Mutating an antibody Fv against a molybdopterin synthase sulfur carrier subunit

A loop tyrosine, contacted by both antibody chains, marks the binding site on the target, the molybdopterin synthase sulfur carrier subunit from Planctomycetota. Every structure and binding effect described here is a computational prediction, not a measurement.

Target: MPSTLLFFARARDLAGTDRARLEGPPPATVGELRRVLLDRYPALAPIAPHLLIAVNQAYAQDPDSIPDGAEIAVFPPVSGG

Starting Fv: VH: EVQLVESGGGLIQPGGSLRLSCAASGLTLSDNIMSWVRQAPGKGLEWVSVLIDEGAPFYAGSVKGRFTISRDNSKNTLYLQMNSLRAEDTAVYYCARDALLTGLDVWGQGTTVTVSS VL: DIQMTQSPSSLSASVGDRVTITCRASQSIRNYLNWYQQKPGKAPKLLIYAASSLESGVPSRFSGSGSGTDFTLTISSLQPEDFATYYCQQEVRPIRPTFGPGTKVDIK

Co-folded model of the target and the binder:
Amino acid sequence: MPSTLLFFARARDLAGTDRARLEGPPPATVGELRRVLLDRYPALAPIAPHLLIAVNQAYAQDPDSIPDGAEIAVFPPVSGG
Amino acid sequence: EVQLVESGGGLIQPGGSLRLSCAASGLTLSDNIMSWVRQAPGKGLEWVSVLIDEGAPFYAGSVKGRFTISRDNSKNTLYLQMNSLRAEDTAVYYCARDALLTGLDVWGQGTTVTVSS
Amino acid sequence: DIQMTQSPSSLSASVGDRVTITCRASQSIRNYLNWYQQKPGKAPKLLIYAASSLESGVPSRFSGSGSGTDFTLTISSLQPEDFATYYCQQEVRPIRPTFGPGTKVDIK
């Protein structure tokens, strides 16, 4: 099932959209998702290693798996942090 | 120095409306995620709303449909429009900078809303 | 929904005492747990984020520990300015944080 990408704040501005679909099976992990996002949205490059990723409304870390059909929310890094 | 100053609280009858303001200095609201948190008299803290960006307001279930969070970037001010007020909305209302995983790291002093006949 | 509890609901302690407050989550919140201090008539103040990271300007007598569902705030030597109410808060979810009910620390 396709996954839904939701982009917020500066991540939305750099991605050029507030939402998109990710066709096919999701990347195996959140870490792989970061590479997929950078490949598809090159303007994210300055913040891509520091994006905050939530999978099905819970914050996730790079080793975490991504369920099929997941809702994936992408937030920019916060100030000072 | 970062400061948040809330205003607009007062005494209102049930069914009435108030708009709360949160004036920011030392930070730019358009660059920050902001939340409202309230505290009823003698009670704990309750998250009310967050504005991640203009297209991404979110609300607690108890206020959804009645409250609207917004900001005016030219005035560097956050707002909470509160409609159809109820007695259970009586609280001190705080605005806070939401640093997501690093918590609510800057708070205003609060403004008091009292809803009673 | 992630329910947060705190224990005890209140305690009395003397200056110099070691104080321990616990917070429990109804399901794992990993290390996404913050602690706040609130004095009467004042706004809350962030003390600790990510379960154990001390916020800038917070005295080193405050420490946090735990992960998963069980968390502890410790004050190693209670000072007069530490009499307050302490709240935990989960942030495992970006848009629905919840606070614990609070633990009041009183003089005596």
């Amino acid at each position: 099932m396709p996954s839904t990408l939701l982009f917020f704040a500066r991540a939305r501005d750099l991605a050029g959209t507030d939402r998109a679909r990710l066709e096919g099976p999701p990347p195996a992990t959140v870490g792989e998702l970061r590479r997929v996002l950078l490949d598809r949205y090159p303007a994210l490059a300055p913040i891509a290693p520091h994006l905050l990723i939530a999978v099905n409304q819970a914050y996730a870390q790079d080793p975490d798996s991504i369920p099929d059909g997941a809702e994936i929310a992408v937030f920019p890094p916060v100030s000072g942090g | 120095e970062v400061q948040l100053v809330e205003s607009g609280g007062g005494l209102i009858q049930p069914g009435g409306s108030l708009r709360l303001s949160c004036a920011a200095s030392g930070l730019t609201l358009s660059d920050n995620i902001m939340s409202w948190v309230r505290q009823a008299p003698g009670k704990g803290l309750e998250w009310v709303s967050v504005l991640i960006d203009e297209g991404a307001p979110f609300y607690a279930g108890s206020v959804k449909g009645r409250f609207t969070i917004s900001r005016d970037n030219s005035k560097n001010t956050l707002y909470l429009q509160m409609n159809s007020l109820r007695a259970e909305d009586t609280a001190v209302y705080y605005c806070a900078r939401d640093a997501l995983l690093t918590g609510l790291d800057v708070w205003g002093q609060g403004t008091t809303v009292t809803v009673s006949s | 929904d992630i329910q947060m509890t705190q224990s005890p609901s209140s305690l009395s302690a003397s200056v110099g005492d070691r104080v321990t407050i616990t917070c429990r989550a109804s399901q794992s919140i990993r290390n996404y747990l913050n602690w706040y201090q609130q004095k009467p008539g004042k706004a809350p103040k962030l003390l600790i984020y990510a379960a154990s990271s001390l916020e800038s300007g917070v005295p080193s007598r405050f420490s946090g520990s735990g992960s998963g569902t069980d968390f502890t705030l410790t004050i190693s030597s209670l000072q007069p300015e530490d009499f307050a109410t302490y709240y935990c808060q989960q942030e495992v979810r970006p848009i629905r944080p919840t606070f614990g009910p609070g633990t009041k620390v009183d003089i005596k």

Binder residues carry the prefix HC (heavy chain) or LC (light chain), and unprefixed residues belong to the target. Numbering is sequential along each chain.

At the start, CDR-H2 packs against F8, and its HC D53 pairs with R12 on a helix. CDR-H3 reaches L52, Y59, F75 and V78, while the light chain gathers around Y59 and Q61.

1. HC L101W + LC R30L + LC P94Y is predicted to bind more weakly than the starting design, which remains the parent. The aromatic side chains add contacts, the tryptophan with L52 and the tyrosine with Q57 and A73. In CDR-L1, however, the leucine gives up the arginine's hydrogen bond to Q61 and salt bridge to D64, and LC Y32 also loses its bond to Q61. The polar losses may outweigh the added packing.

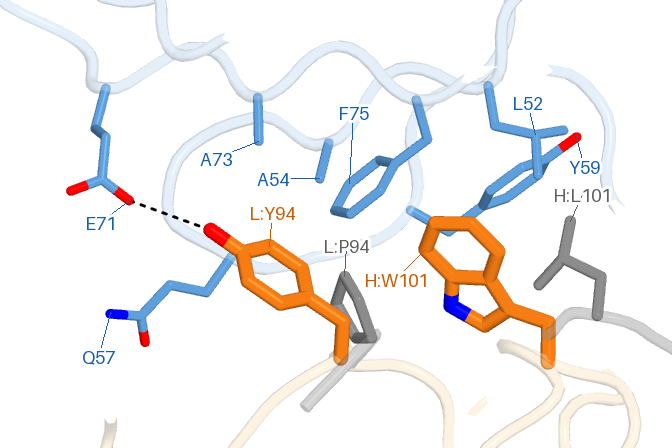
LC P94Y and HC L101W near L52, Q57, Y59 and F75, with old side chains gray, new ones orange and target residues blue. In every panel, a dashed line is a polar contact in that particular model; the text follows the consensus of the predictions, so the two can differ.

2. HC G55R + LC I95F is expected to enhance affinity and becomes the parent. Neither old residue has a steady contact. The new CDR-H2 arginine forms a salt bridge with D18 and lies against R12 despite their like charges, while the CDR-L3 phenylalanine meets F75. Either addition could account for the gain.

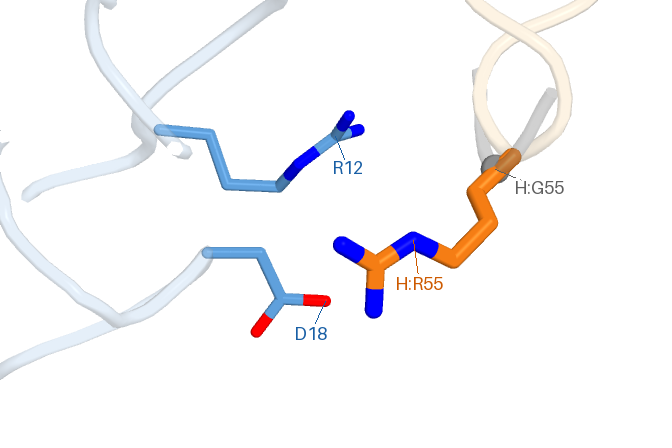
HC G55R with R12 and D18.

3. HC D53Q + LC R30G + LC P94L is far inferior by the score. The parent uses these positions to hold A9 and R12, Q61 and D64, and the surface around Y59. The mutant cannot be placed reliably on the target, so there are no new contacts to interpret.

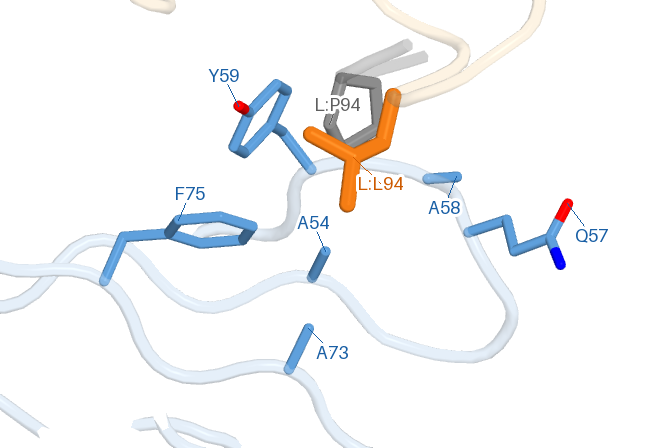
LC P94L with A54, Q57, Y59 and F75.

4. For HC D105H + LC R30H + LC F95I, the predicted effect is strongly negative. HC H105 gains contact with G80, but LC H30 only grazes Y59 and Q61, and LC Y32 loses its hydrogen bond to Q61. Restoring LC I95 also removes that position's packing against F75. These light-chain losses are a plausible cause.

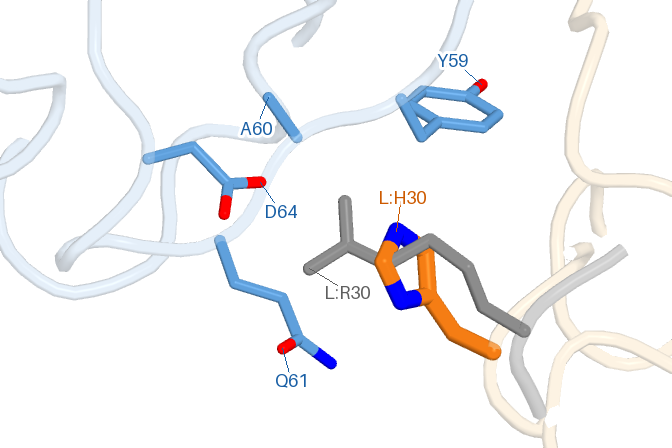
LC R30H with Y59, Q61 and D64.

5. HC R55I + HC L100G + HC L101G is predicted to destabilize the complex greatly. The isoleucine still touches R12 but cannot pair with D18. The glycines give up nearly all the leucines' packing against L52, Y59, F75 and V78, which probably uncovers hydrophobic surface and loosens CDR-H3.

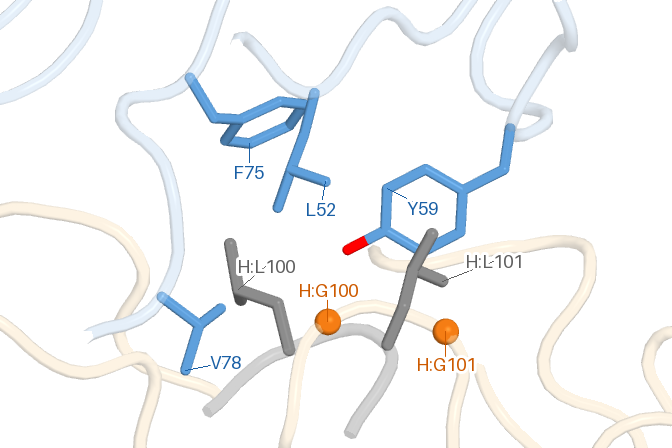
HC L100G and HC L101G with L52, Y59, F75 and V78.

6. HC D53Y alone is expected to reduce affinity sharply. The tyrosine rests against A9 but loses the aspartate's hydrogen bond to that backbone and its salt bridge with R12. HC E54 pairs with R12 instead, while HC R55 leaves R12 and HC A56 leaves F8. A nearby acid apparently cannot replace a small carboxylate placed to reach both backbone and charge.

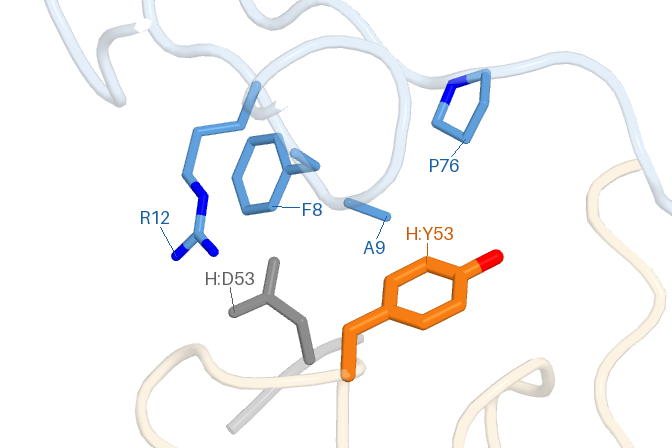
HC D53Y with F8, A9 and R12.

7. With LC R30K, the Fv is predicted to bind more weakly. Lysine preserves the salt bridge to D64 but loses the arginine's hydrogen bond and packing with Q61. This suggests that engaging Q61 matters here and that positive charge alone is insufficient.

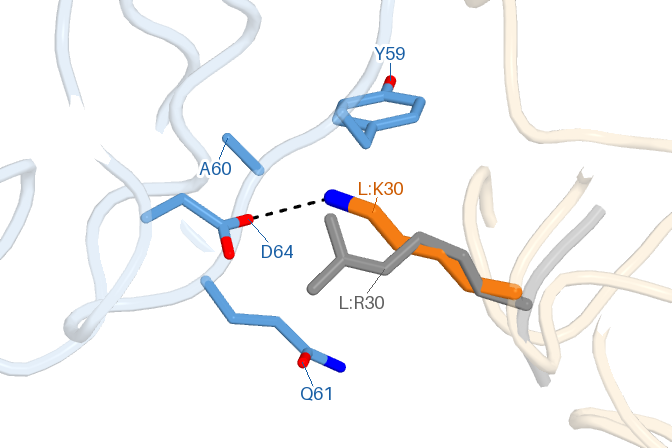
LC R30K with Q61 and D64.

8. HC D53E + LC F95V has a large negative predicted effect. Glutamate keeps the salt bridge with R12 and touches F8, but the hydrogen bond to the A9 backbone disappears, perhaps because the side chain is too long. The valine loses the phenylalanine's contact with F75, so the cost cannot be assigned to either mutation alone.

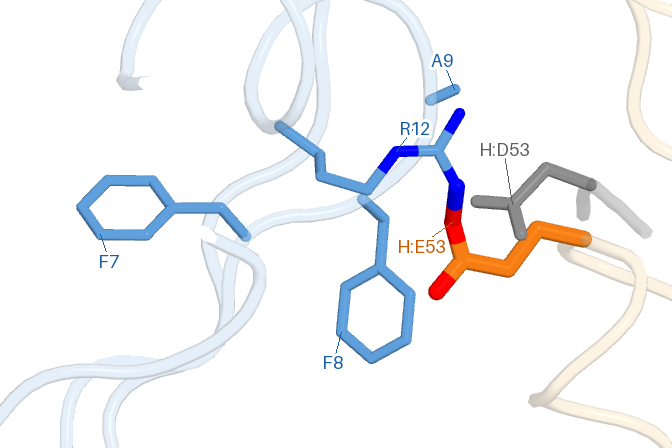
HC D53E with F8, A9 and R12.

9. By the score, HC D53Q + HC L100I is much inferior to the parent. Glutamine retains the bond to the A9 backbone but offers R12 a neutral hydrogen bond in place of a salt bridge. The isoleucine trades F75 for Y59, and HC A56 slips off F8. Lost charge and shifted packing may both contribute.

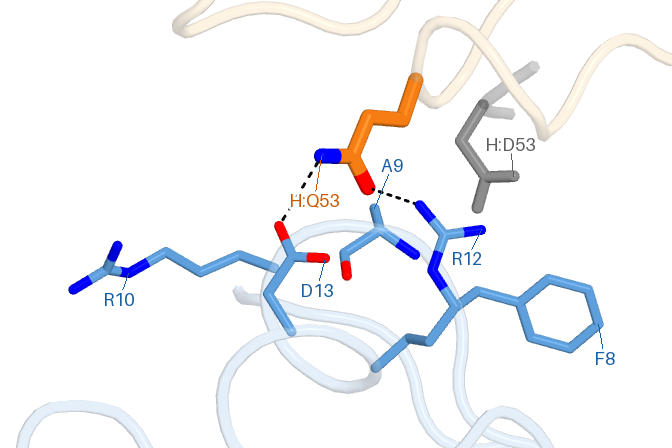
HC D53Q with A9 and R12.

10. HC I52S + HC D105F + LC P94L is predicted to destabilize the complex. Serine gives up most of the isoleucine's contact with F8, and the phenylalanine finds no steady partner. New hydrogen bonds to the target backbone, from LC L94 to Q57 and from HC R55 to F7 and D18, do not appear to compensate.

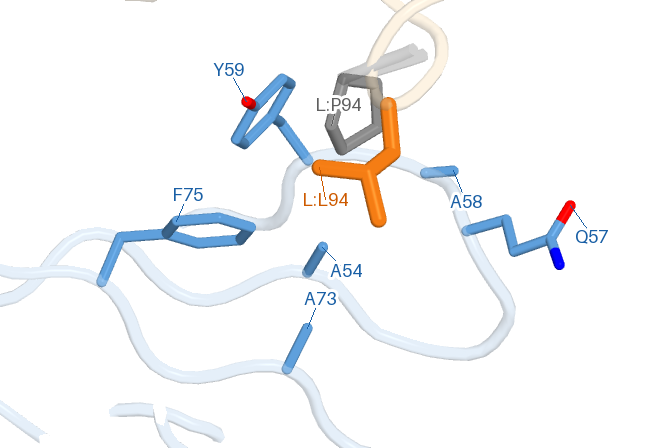
LC P94L with Q57, Y59 and F75.

11. HC D53I + HC R97H + HC D105S is expected to reduce affinity severely. The modelled binding mode is too uncertain to read. Isoleucine cannot supply the aspartate's polar bonds to A9 and R12, which is a likely cost. The other positions only skim the target's tail, S79 to G81, in the parent, though they may help shape CDR-H3.

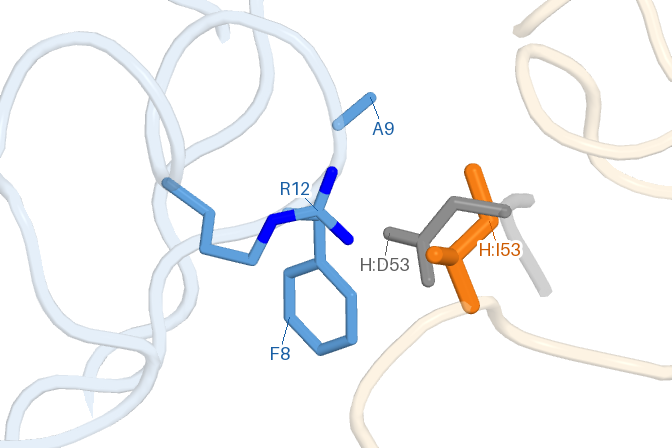
HC D53I with F8, A9 and R12.

12. LC E91N is predicted to bind more tightly and is carried forward. This CDR-L3 position only brushes Y59 before and after, so its own contacts do not explain the gain. Nearby LC F95 now reaches F8, hinting that the smaller, neutral residue lets the loop settle differently.

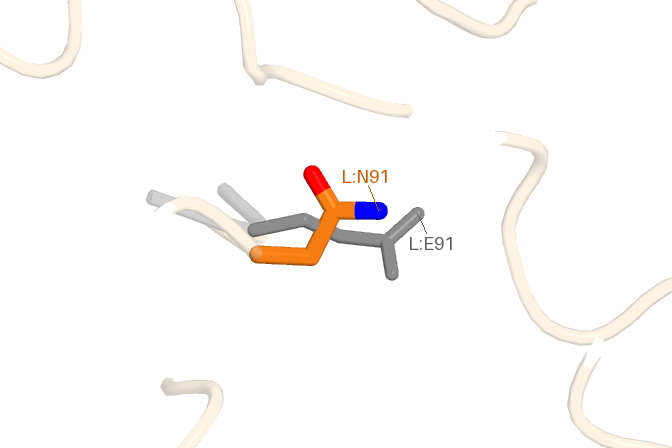
LC E91N, with no target residue close enough to draw.

13. HC I33V leaves predicted affinity essentially unchanged and is not kept. A faint CDR-H1 contact with V78 vanishes, while LC R93 gains A58 and LC P94 loses A54. The extra carbon of isoleucine seems to matter little in this parent.

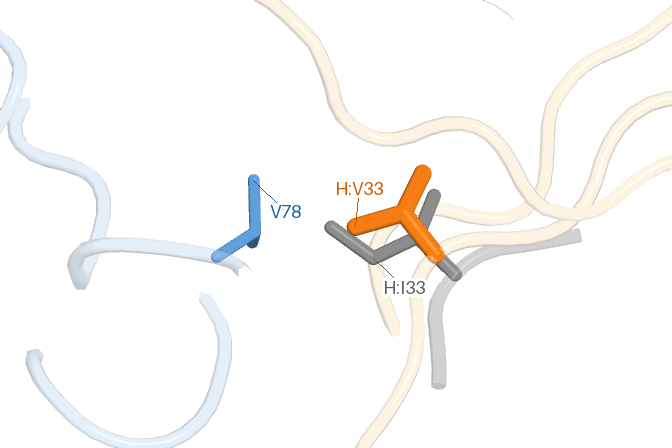
HC I33V with V78.

14. HC A99L is about level by the score, so the parent stays. Where alanine scarcely reaches V78, leucine lies along V78, S79 and G80. Meanwhile HC L101 loses L52 and LC F95 loses F8, so the gains and losses may cancel.

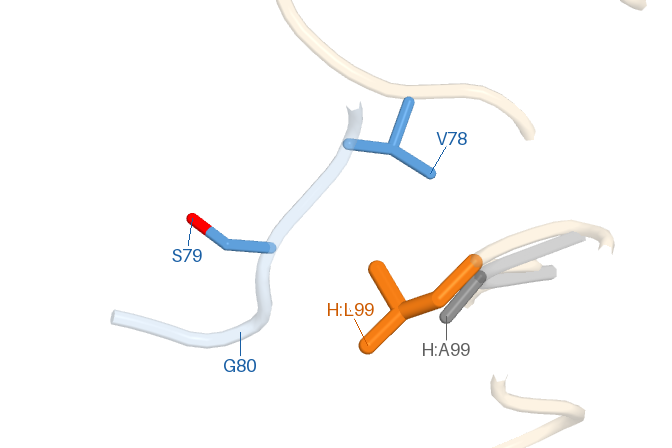
HC A99L with V78, S79 and G80.

15. The predicted effect of HC F58L is negative. The phenylalanine sits against F8, whereas leucine makes no steady contact, and LC F95 also comes away from F8. An aromatic ring probably supplies reach and packing area that leucine lacks.

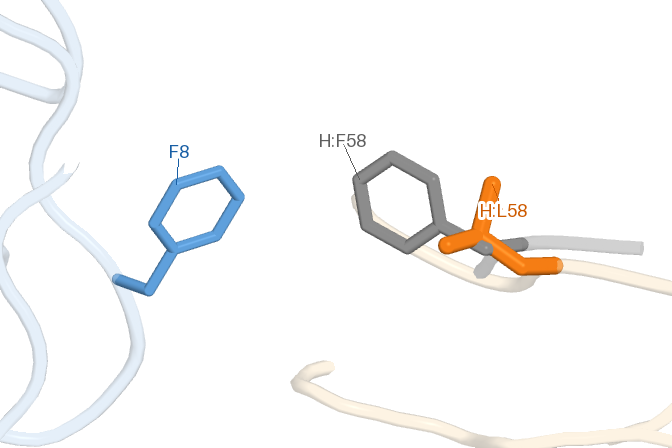
HC F58L with F8.

16. HC I52V + HC L101P + LC R30Q is predicted to stabilize the complex and becomes the parent. Valine retains F8, and proline retains L52 and Y59. Glutamine drops the D64 salt bridge but hydrogen bonds to Q61 and the Y59 backbone. HC L100 exchanges its packing against L52 and V78 for a backbone hydrogen bond with V78, possibly because proline reshapes CDR-H3. No single mutation can be credited.

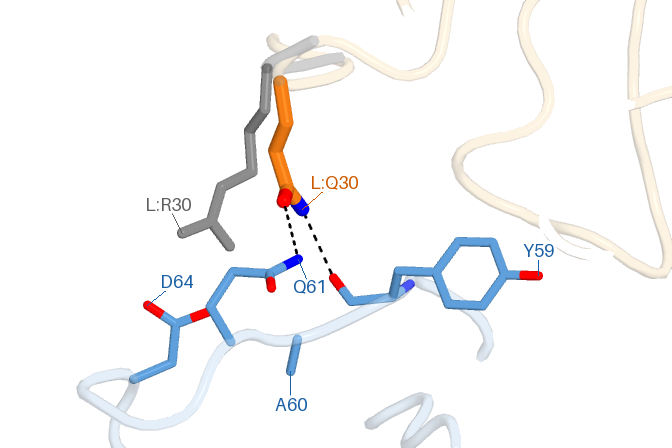
LC R30Q with Y59, Q61 and D64.

17. HC A99L, now in the new parent, is predicted to bind far more weakly and is not kept. Leucine again turns a glancing contact into packing against V78 and S79. However, HC L100 loses its backbone bond to V78, HC R97 leaves G80, and HC D53 loses its packing with R12. The contrast with design 14 suggests that the proline-containing loop has less freedom to accommodate bulk.

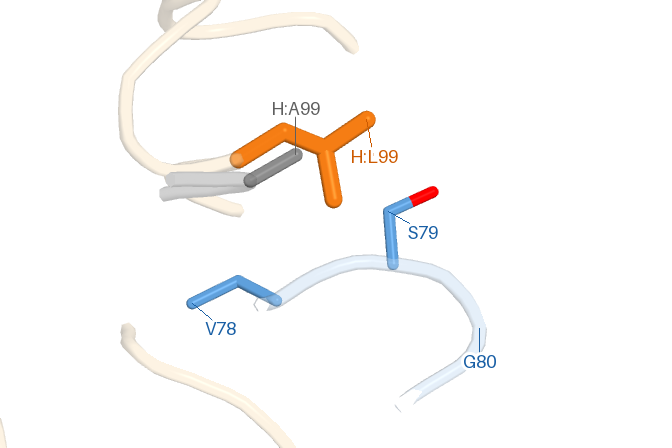
HC A99L with V78, S79 and G80.

The best design overall is design 16, far superior to the start by the score and with a confidently predicted interface. It carries HC I52V + HC G55R + HC L101P + LC R30Q + LC E91N + LC I95F.

Final Fv: VH: EVQLVESGGGLIQPGGSLRLSCAASGLTLSDNIMSWVRQAPGKGLEWVSVLVDERAPFYAGSVKGRFTISRDNSKNTLYLQMNSLRAEDTAVYYCARDALPTGLDVWGQGTTVTVSS VL: DIQMTQSPSSLSASVGDRVTITCRASQSIQNYLNWYQQKPGKAPKLLIYAASSLESGVPSRFSGSGSGTDFTLTISSLQPEDFATYYCQQNVRPFRPTFGPGTKVDIK

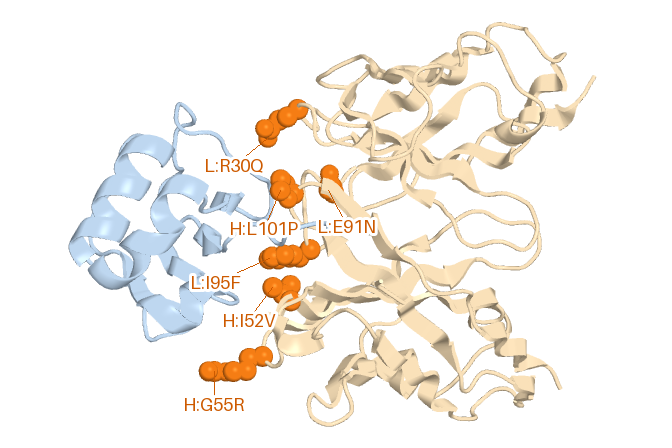
The whole final complex, with the target pale blue, the binder pale orange and side chains that differ from the start as orange spheres.

The predictions favor a hydrophobic center with precisely placed polar groups around it. F8 and F75 are best served by aromatic rings at HC F58 and LC F95, supported by the nonpolar HC V52, HC A56 and HC L100. Y59 takes packing from HC P101, LC Y32 and LC P94, and a backbone hydrogen bond from LC V92. Beside it, neutral LC N91 is preferred to glutamate.

At one edge, the predictions favor aspartate at HC position 53, bonded to both R12 and the A9 backbone, with HC R55 reaching D18. At the other, they favor hydrogen bonds to Q61 from LC Y32 and from glutamine or arginine at LC position 30, while the salt bridge to D64 appears dispensable.

The clearest change to avoid is replacing HC D53, since every design that does so fares far worse, although only the tyrosine is tested alone. The predictions also disfavor losing the bonds to Q61, thinning the packing around F8 and F75, and placing a bulky leucine at HC position 99 in the final Fv.